The target is a bacterial YdhG-like domain-containing protein, and the sequence used here may represent just one domain of it.

Target sequence: MQDERITTLLQDISLSSDRHYAIVQAVRHAVLAIGDDVTEQVKYGGILFGSPQPFCGVFAYANHVSIEFSHGASLPDEYGLLEGKGKMRRHLKLHGIDDITALRVGHYIALAYTAPR

The site combines strand residues with nearby loops and a helical stretch near the N-terminus. The binder is a nanobody (VHH), and residues are numbered sequentially along each chain, not by an antibody scheme.

Starting nanobody: QVQLVESGGGLVQPGGSLRLSCAASGFTSYNLPSNWVRQPPGKGLEWVSDINSNTGETTYVDSVEGRFTIIRDNDKKMVYLQMTSLKTEDTAVYYCAKDSWLKDDGDYDHEGQGTQVTVSS

Structure prediction before any mutation:
Amino acid sequence: MQDERITTLLQDISLSSDRHYAIVQAVRHAVLAIGDDVTEQVKYGGILFGSPQPFCGVFAYANHVSIEFSHGASLPDEYGLLEGKGKMRRHLKLHGIDDITALRVGHYIALAYTAPR
Amino acid sequence: QVQLVESGGGLVQPGGSLRLSCAASGFTSYNLPSNWVRQPPGKGLEWVSDINSNTGETTYVDSVEGRFTIIRDNDKKMVYLQMTSLKTEDTAVYYCAKDSWLKDDGDYDHEGQGTQVTVSS
């Protein structure tokens, strides 16, 4: 059921943008690899990841892909790359696959995964 | 650029109806804003309604259930809130919102200016 919904979402993303599909899959792989207890579900038009509480999600927009951190405001932000105006949520905007490295997505995934929540 | 524009608010009498609109630019049809939230005078943000973008399942805060209906139009990239049987307690600025993971604690990421709804005799 969740596998079927994830497959459908990924197909929709692929039909609208090969670039966004590649970014979403790379981010998804990186999040799932951070811990064997990480779960995924389709919510809010993207993929939401939990361990067991939600800690990040990946969302495709018309011109970029966003990885969003539910408690991003409390993460150490040494590089000052996190964006967002919410009380707790922060995000990174990815316009191409190179942005995963350039914006240190793996670094923030690891921080979000280990942070109290 | 991602942008949300709310409209359709106004002054109505108790028992009246309004339909709020949310125009979403820079979104995909499967990633539209899926929430309505409101800010009553002198209060913080309150979650009002949610629609699941994949299943179409709708949920509402208890005080509006049966009176408000959230509607999504994927082709037009619009989200609506149909409001009926309005009460003075519904007076607020209404926003459509993205990323309502913590909707019970009022931590919403909204991009628009909102639209004022005033219910007064």

At the start, the binder's first recognition loop, CDR1, reaches from target Leu9, Asp12 and Ile13 to target Ala60, Tyr61 and Ala62. CDR2 meets target Gly45, while CDR3 lies against the strands and the target loop carrying Lys87, Met88 and Arg89. All structures and binding effects described here are computed, with no experimental measurement behind them. Each candidate makes one change to the parent, the best binder design at that point.

## Candidate 1: leucine at 26

The CDR1 change p.Gly26Leu is predicted to weaken binding. Binder Gly26 makes a backbone-to-backbone hydrogen bond with target Ala62, whereas the leucine variant cannot be placed reliably on the target. Glycine may allow a backbone shape that leucine resists, and it stays.

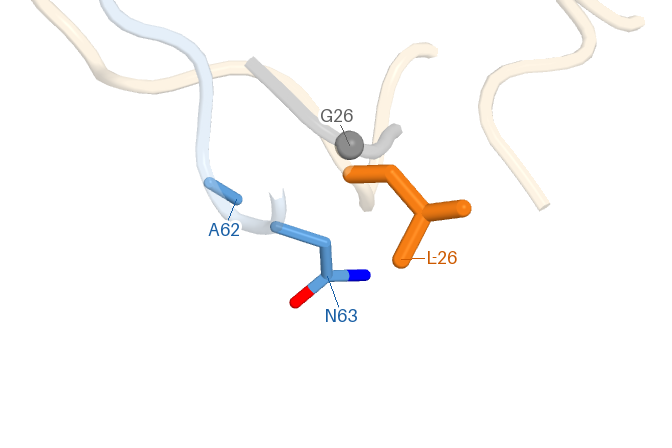
The p.Gly26Leu change, with the old residue in gray, the new side chain in orange and target Ala62 and Asn63 in blue. These views use one predicted model apiece and draw its polar contacts as dashes; the discussion ignores those that don't recur across predictions.

## Candidate 2: phenylalanine at 101

In CDR3, p.Trp101Phe is expected to hurt. Binder Trp101 rests against a broad patch that includes target Tyr44, Leu48, Cys56, Phe59, Glu68 and Arg89. Phenylalanine gives no dependable model of the complex, perhaps because its smaller ring covers too little of this surface. The parent is retained.

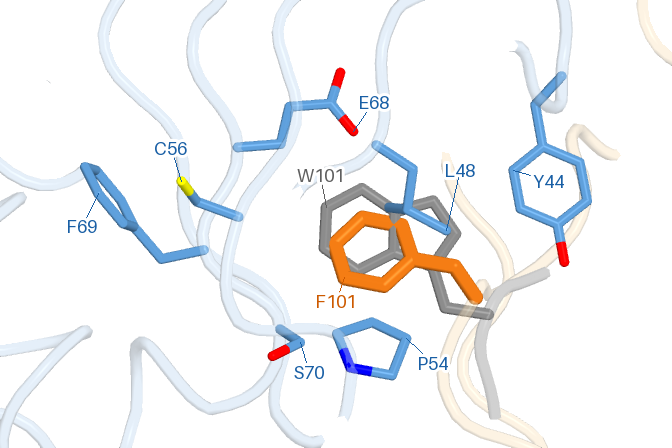
The p.Trp101Phe change, shown with target residues including Tyr44, Leu48, Cys56 and Glu68.

## Candidate 3: phenylalanine at 28

Predicted binding is essentially unchanged by p.Thr28Phe in CDR1. Threonine contacts target Tyr61, and the larger ring also reaches target Ser16, Ala60 and Ala62. Elsewhere, the gains include a backbone hydrogen bond from binder Ser100 to target Tyr44, but binder Tyr30, Lys98 and Leu102 lose their packing against target Ile13, Tyr61 and Met88, respectively. These gains and losses may cancel, and the change is not adopted.

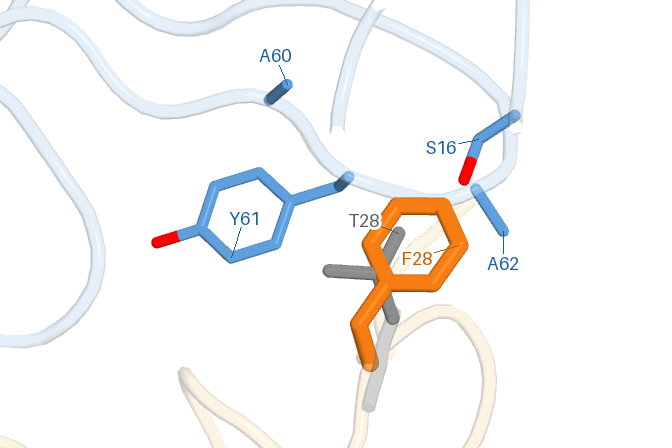
The p.Thr28Phe change with target Ser16, Ala60, Tyr61 and Ala62.

## Candidate 4: tryptophan at 100

The change p.Ser100Trp is predicted to diminish binding. This CDR3 serine only grazes target Tyr44 and Arg89, and with tryptophan the binder's placement becomes uncertain. Light contact need not mean spare room, and the indole ring may simply be too large. Serine remains.

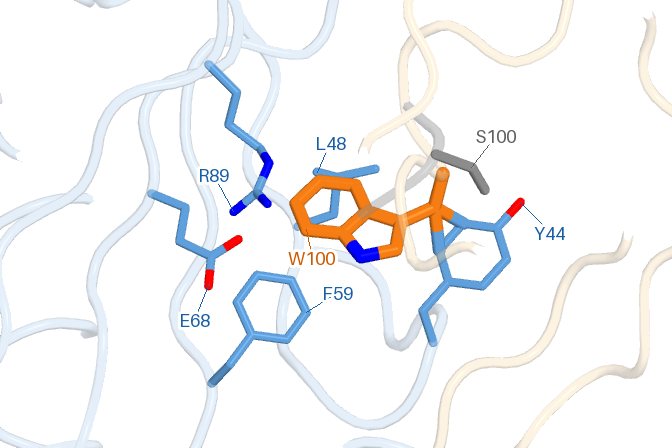
The p.Ser100Trp change with target Tyr44, Leu48, Phe59, Glu68 and Arg89.

## Candidate 5: tyrosine at 101

Weaker binding is predicted for p.Trp101Tyr, so the parent stands. Tryptophan's extensive packing, from target Tyr44 and Leu48 across to Arg89, gives way to a complex too uncertain to interpret. Tyrosine is aromatic and can donate a hydrogen bond, but it probably cannot reproduce the shape of the fused rings.

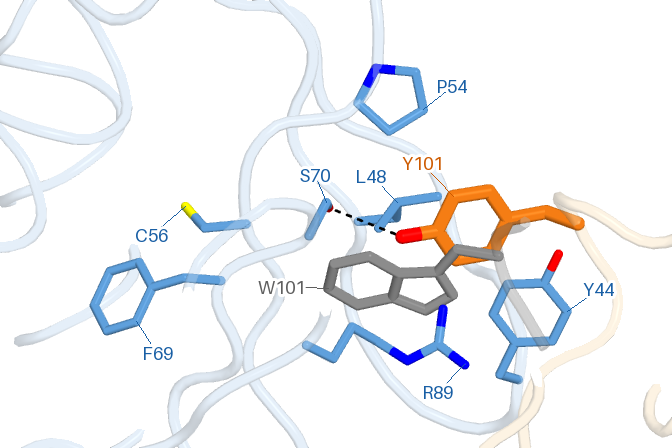
A view of p.Trp101Tyr with target residues including Tyr44, Leu48, Ser70 and Arg89.

## Candidate 6: arginine at 34

At the end of CDR1, p.Ser34Arg is expected to hurt. The serine has no persistent target contact, and the arginine variant yields no trustworthy bound arrangement, so contacts do not explain the result. A long, charged side chain might disturb the binder's own packing. The change is dropped.

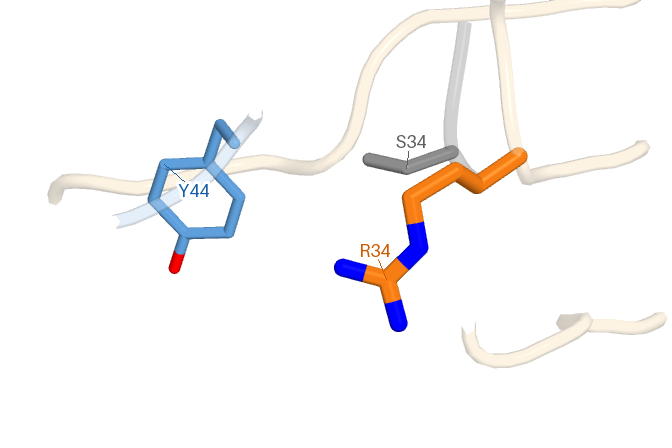
The p.Ser34Arg change, drawn with target Tyr44.

## Candidate 7: tyrosine at 100

With p.Ser100Tyr, binding is predicted to weaken. The parent's serine lightly brushes target Tyr44 and Arg89, while the tyrosine variant has no well-defined position on the target. As with tryptophan, crowding beside binder Trp101 is a plausible cause, and serine is kept.

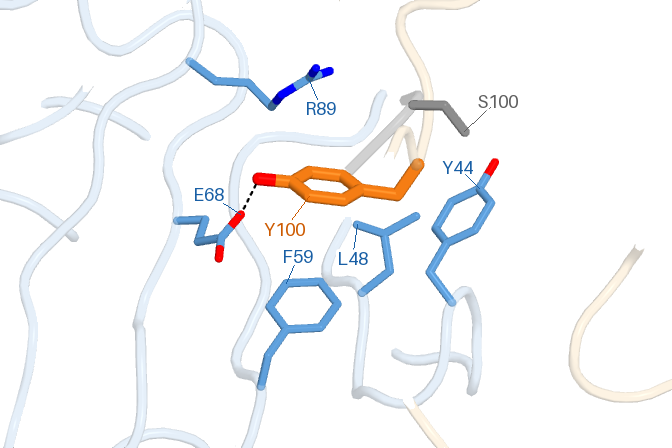
The p.Ser100Tyr change with target Tyr44, Leu48, Phe59, Glu68 and Arg89.

## Candidate 8: tryptophan at 98

The change p.Lys98Trp, at the base of CDR3, is predicted to diminish binding. Lysine lies against target Tyr61, but no reliable contacts can be assigned to tryptophan. A flexible, charged chain may fit where a rigid ring system cannot, even beside an aromatic partner. The parent keeps Lys98.

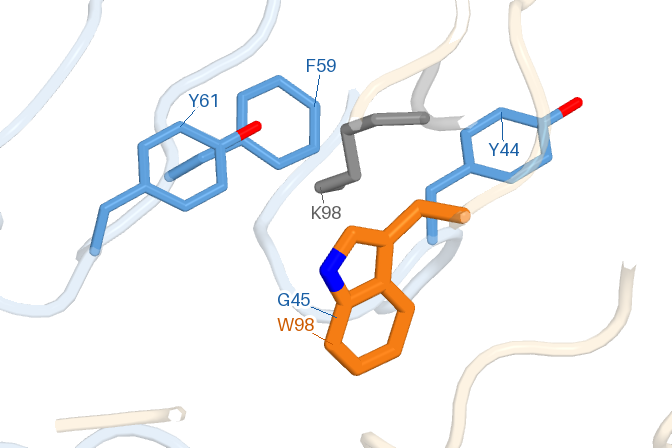
The p.Lys98Trp change with target Tyr44, Gly45, Phe59 and Tyr61.

## Candidate 9: isoleucine at 100

Introducing p.Ser100Ile is expected to hurt, and the parent stays. Serine's marginal contact with target Tyr44 and Arg89 is again replaced by an unresolved binding mode. Isoleucine has no ring, so the difficulty seems to extend to larger, more hydrophobic side chains generally.

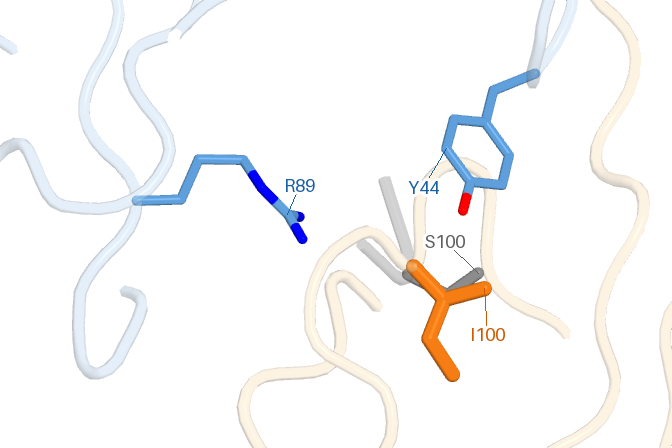
The p.Ser100Ile change with target Tyr44 and Arg89.

## Candidate 10: aspartate at 54

In CDR2, p.Asn54Asp is predicted to strengthen binding. Asparagine only skims target Arg5 and Val42, whereas aspartate packs against Arg5 and forms a salt bridge with it. The two side chains are similar in size, which points to the negative charge as the likely benefit. Binder Asn31 also gains packing against target Gly45, while it and binder Lys98 lose packing against target Tyr61. This candidate becomes the parent.

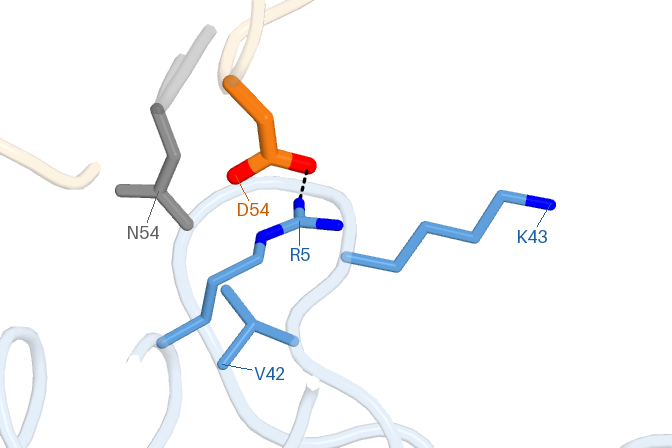
The p.Asn54Asp change with target Arg5, Val42 and Lys43.

## Candidate 11: proline at 101

The change p.Trp101Pro is predicted to weaken binding greatly. Tryptophan covers target Tyr44, Leu48, Phe59 and their neighbors, and without it this candidate has no credible docked structure. Proline removes the aromatic surface and also restricts the backbone, which together may account for the size of the loss. It is not carried forward.

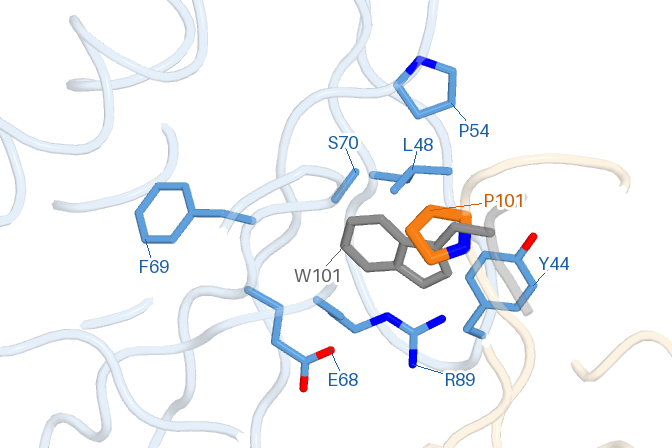
The p.Trp101Pro change with target residues including Tyr44, Leu48, Glu68 and Arg89.

## Candidate 12: tyrosine at 101 alongside Asp54

Repeated on the parent carrying Asp54, p.Trp101Tyr is again expected to hurt. This time the contacts can be read. Tyrosine keeps packing against target Tyr44, Leu48, Ser70 and Arg89, and adds a backbone hydrogen bond to Tyr44 and a hydrogen bond to Ser70. However, it gives up target Cys56, Gly57, Phe59 and Glu68, and binder Leu102 loses target His71. The new polar contacts apparently do not repay the lost coverage of the strands, so tryptophan stays.

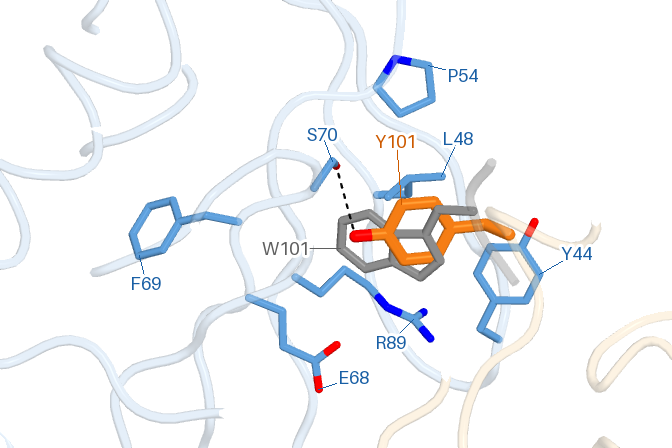
The p.Trp101Tyr change with target residues including Tyr44, Leu48, Glu68 and Ser70.

## Candidate 13: proline at 53

Binding is predicted to diminish with p.Ser53Pro in CDR2. In this parent, serine makes faint contact with target Tyr44 and Gly45, and proline retains only the latter. Binder Lys98 gains packing against target Tyr61 and a salt bridge with target Glu68, but binder Asp99 now sits near that same negative charge. Repulsion or a stiffened loop could be responsible. The change is set aside.

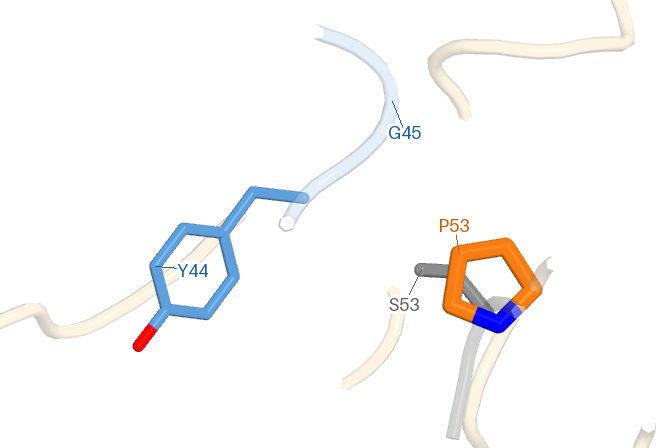
The p.Ser53Pro change with target Tyr44 and Gly45.

## Candidate 14: serine at 54

The change p.Asp54Ser is predicted to weaken binding. The packing and salt bridge with target Arg5 disappear, leaving only glancing contact with target Arg5 and Val42, and binder Asn31 loses its packing against target Gly45. Serine resembles the original neutral asparagine here, supporting the inference that charge matters. Aspartate is retained.

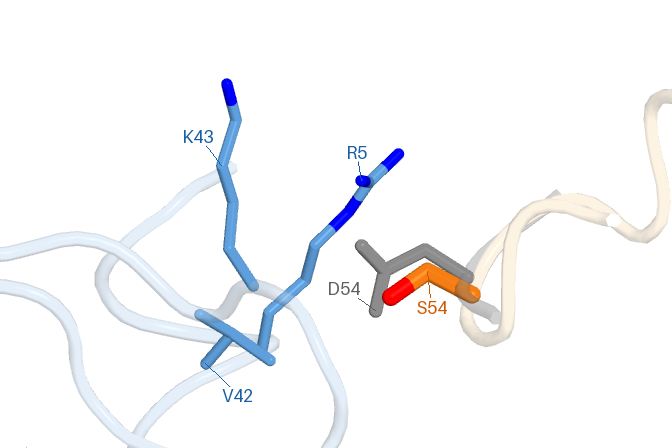
The p.Asp54Ser change with target Arg5, Val42 and Lys43.

## Candidate 15: glycine at 31

The CDR1 change p.Asn31Gly is predicted to boost binding greatly. Asparagine packs against target Gly45 and hydrogen-bonds to the backbone of target Ala60, while glycine scarcely reaches target Tyr44 and Gly45. Binder Lys98 now packs against target Tyr61 and forms a salt bridge with target Glu68, although it also approaches the like-charged target Arg89. Binder Trp101 and Leu102 lose target Gly57 and His71, respectively.

Removing the side chain may relieve crowding or backbone strain and let the loops settle differently. The Lys98 contacts are unlikely to be the whole explanation, since they also appear with p.Ser53Pro. This candidate, carrying Gly31 and Asp54, becomes the parent.

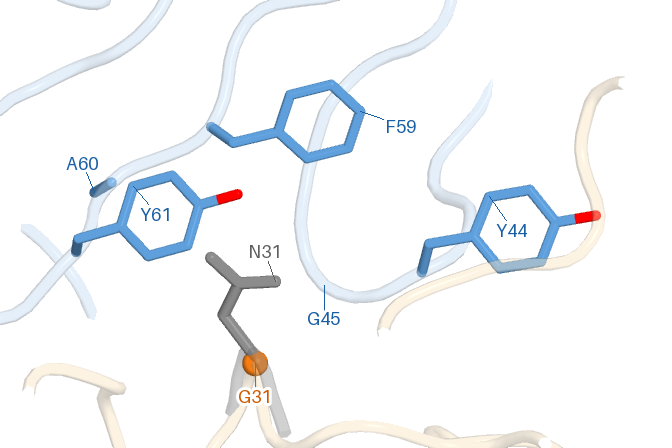
The p.Asn31Gly change with target Tyr44, Gly45, Phe59, Ala60 and Tyr61.

## Candidate 16: glutamate at 55

In CDR2, p.Thr55Glu is expected to hurt severely. Neither residue holds a consistent contact with the target. Binder Trp101 regains target Gly57, while binder Tyr30 loses a hydrogen bond to target Ser16. These small shifts do not readily explain so large an effect. Threonine stays.

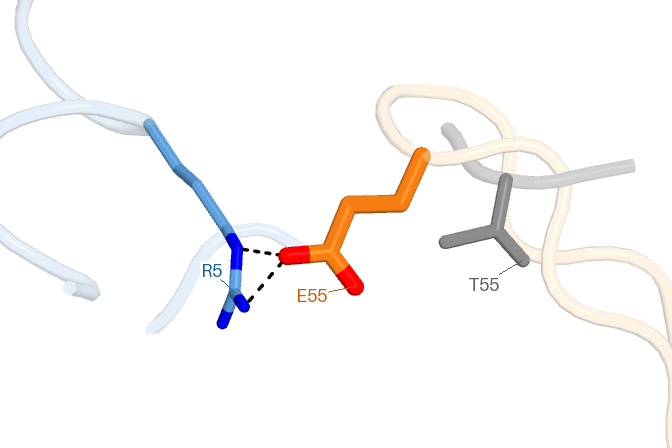
The p.Thr55Glu change, drawn with target Arg5.

## Candidate 17: isoleucine at 28

Much weaker binding is predicted for p.Thr28Ile. Threonine sits against target Tyr61, but the isoleucine variant cannot be positioned with any certainty. Neither added size nor loss of the hydroxyl is a sufficient explanation, because phenylalanine is tolerated in an earlier parent. Isoleucine's particular shape or the altered CDR1 may matter. The change is not kept.

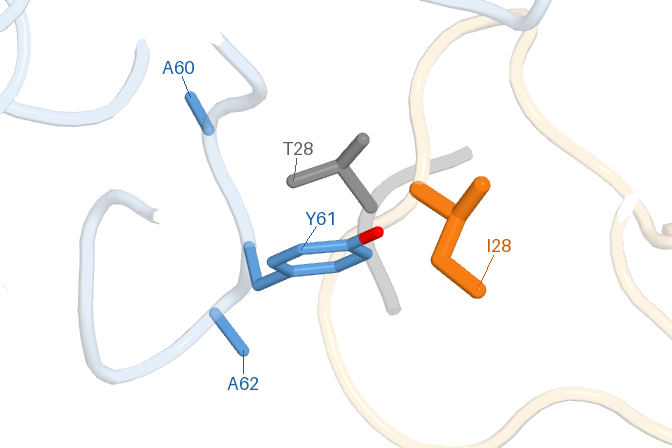
The p.Thr28Ile change with target Ala60, Tyr61 and Ala62.

## Candidate 18: tyrosine at 54

The change p.Asp54Tyr is predicted to diminish binding. It trades the salt bridge with target Arg5 for packing against target Thr8. Like asparagine and serine, tyrosine is neutral, and its extra surface seems a poor substitute for the charge pair. The parent is unchanged.

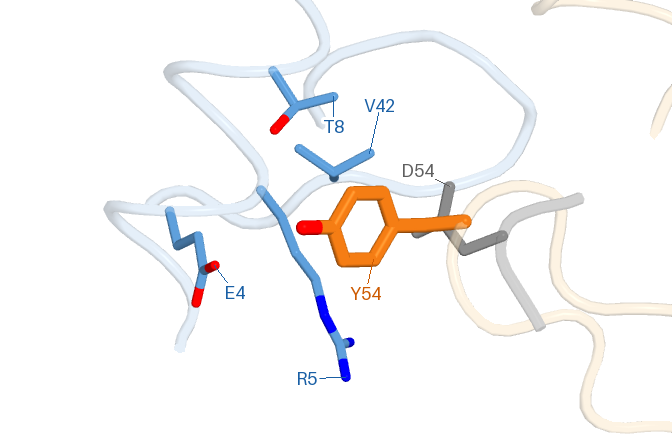
The p.Asp54Tyr change with target Glu4, Arg5, Thr8 and Val42.

## The resulting design and the target's preferences

The best design overall is candidate 15, which combines p.Asn31Gly and p.Asn54Asp and is predicted to bind far more strongly than the starting nanobody. Its interface is modelled with confidence.

Final nanobody: QVQLVESGGGLVQPGGSLRLSCAASGFTSYGLPSNWVRQPPGKGLEWVSDINSDTGETTYVDSVEGRFTIIRDNDKKMVYLQMTSLKTEDTAVYYCAKDSWLKDDGDYDHEGQGTQVTVSS

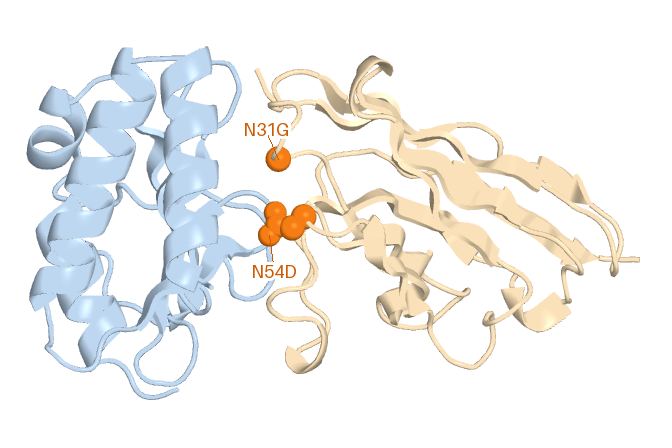
The whole final complex, with the target in pale blue, the binder in pale orange and the changes p.Asn31Gly and p.Asn54Asp as orange spheres.

The predictions favor an interface built around binder Trp101, whose broad ring system covers the patch around target Tyr44, Leu48, Cys56 and Phe59. Charged CDR3 residues accompany it. Binder Lys98 pairs with target Glu68, binder Asp99 and Asp109 pair with target Arg89, and binder Asp107 hydrogen-bonds to the target backbone from Lys87 to Arg89. These aspartates are untested, and like charges also lie close together in this network, so their individual value is uncertain.

In CDR1, the predictions favor glycine at 31 and at 26, where the backbone bonds to target Ala62. Binder Phe27 and Thr28 join Val2 against target Tyr61, while binder Tyr30 lies along the target helix. In CDR2, they favor the negative charge of Asp54 opposite target Arg5, and in CDR3 a small serine at 100.

They argue against smaller rings at binder position 101, bulky side chains at 100 and neutral residues at 54, as well as binder Leu26, Ile28, Arg34, Pro53, Glu55 and Trp98. No enlarged side chain tried here improves predicted binding; the gains come from matching a target charge and removing a side chain.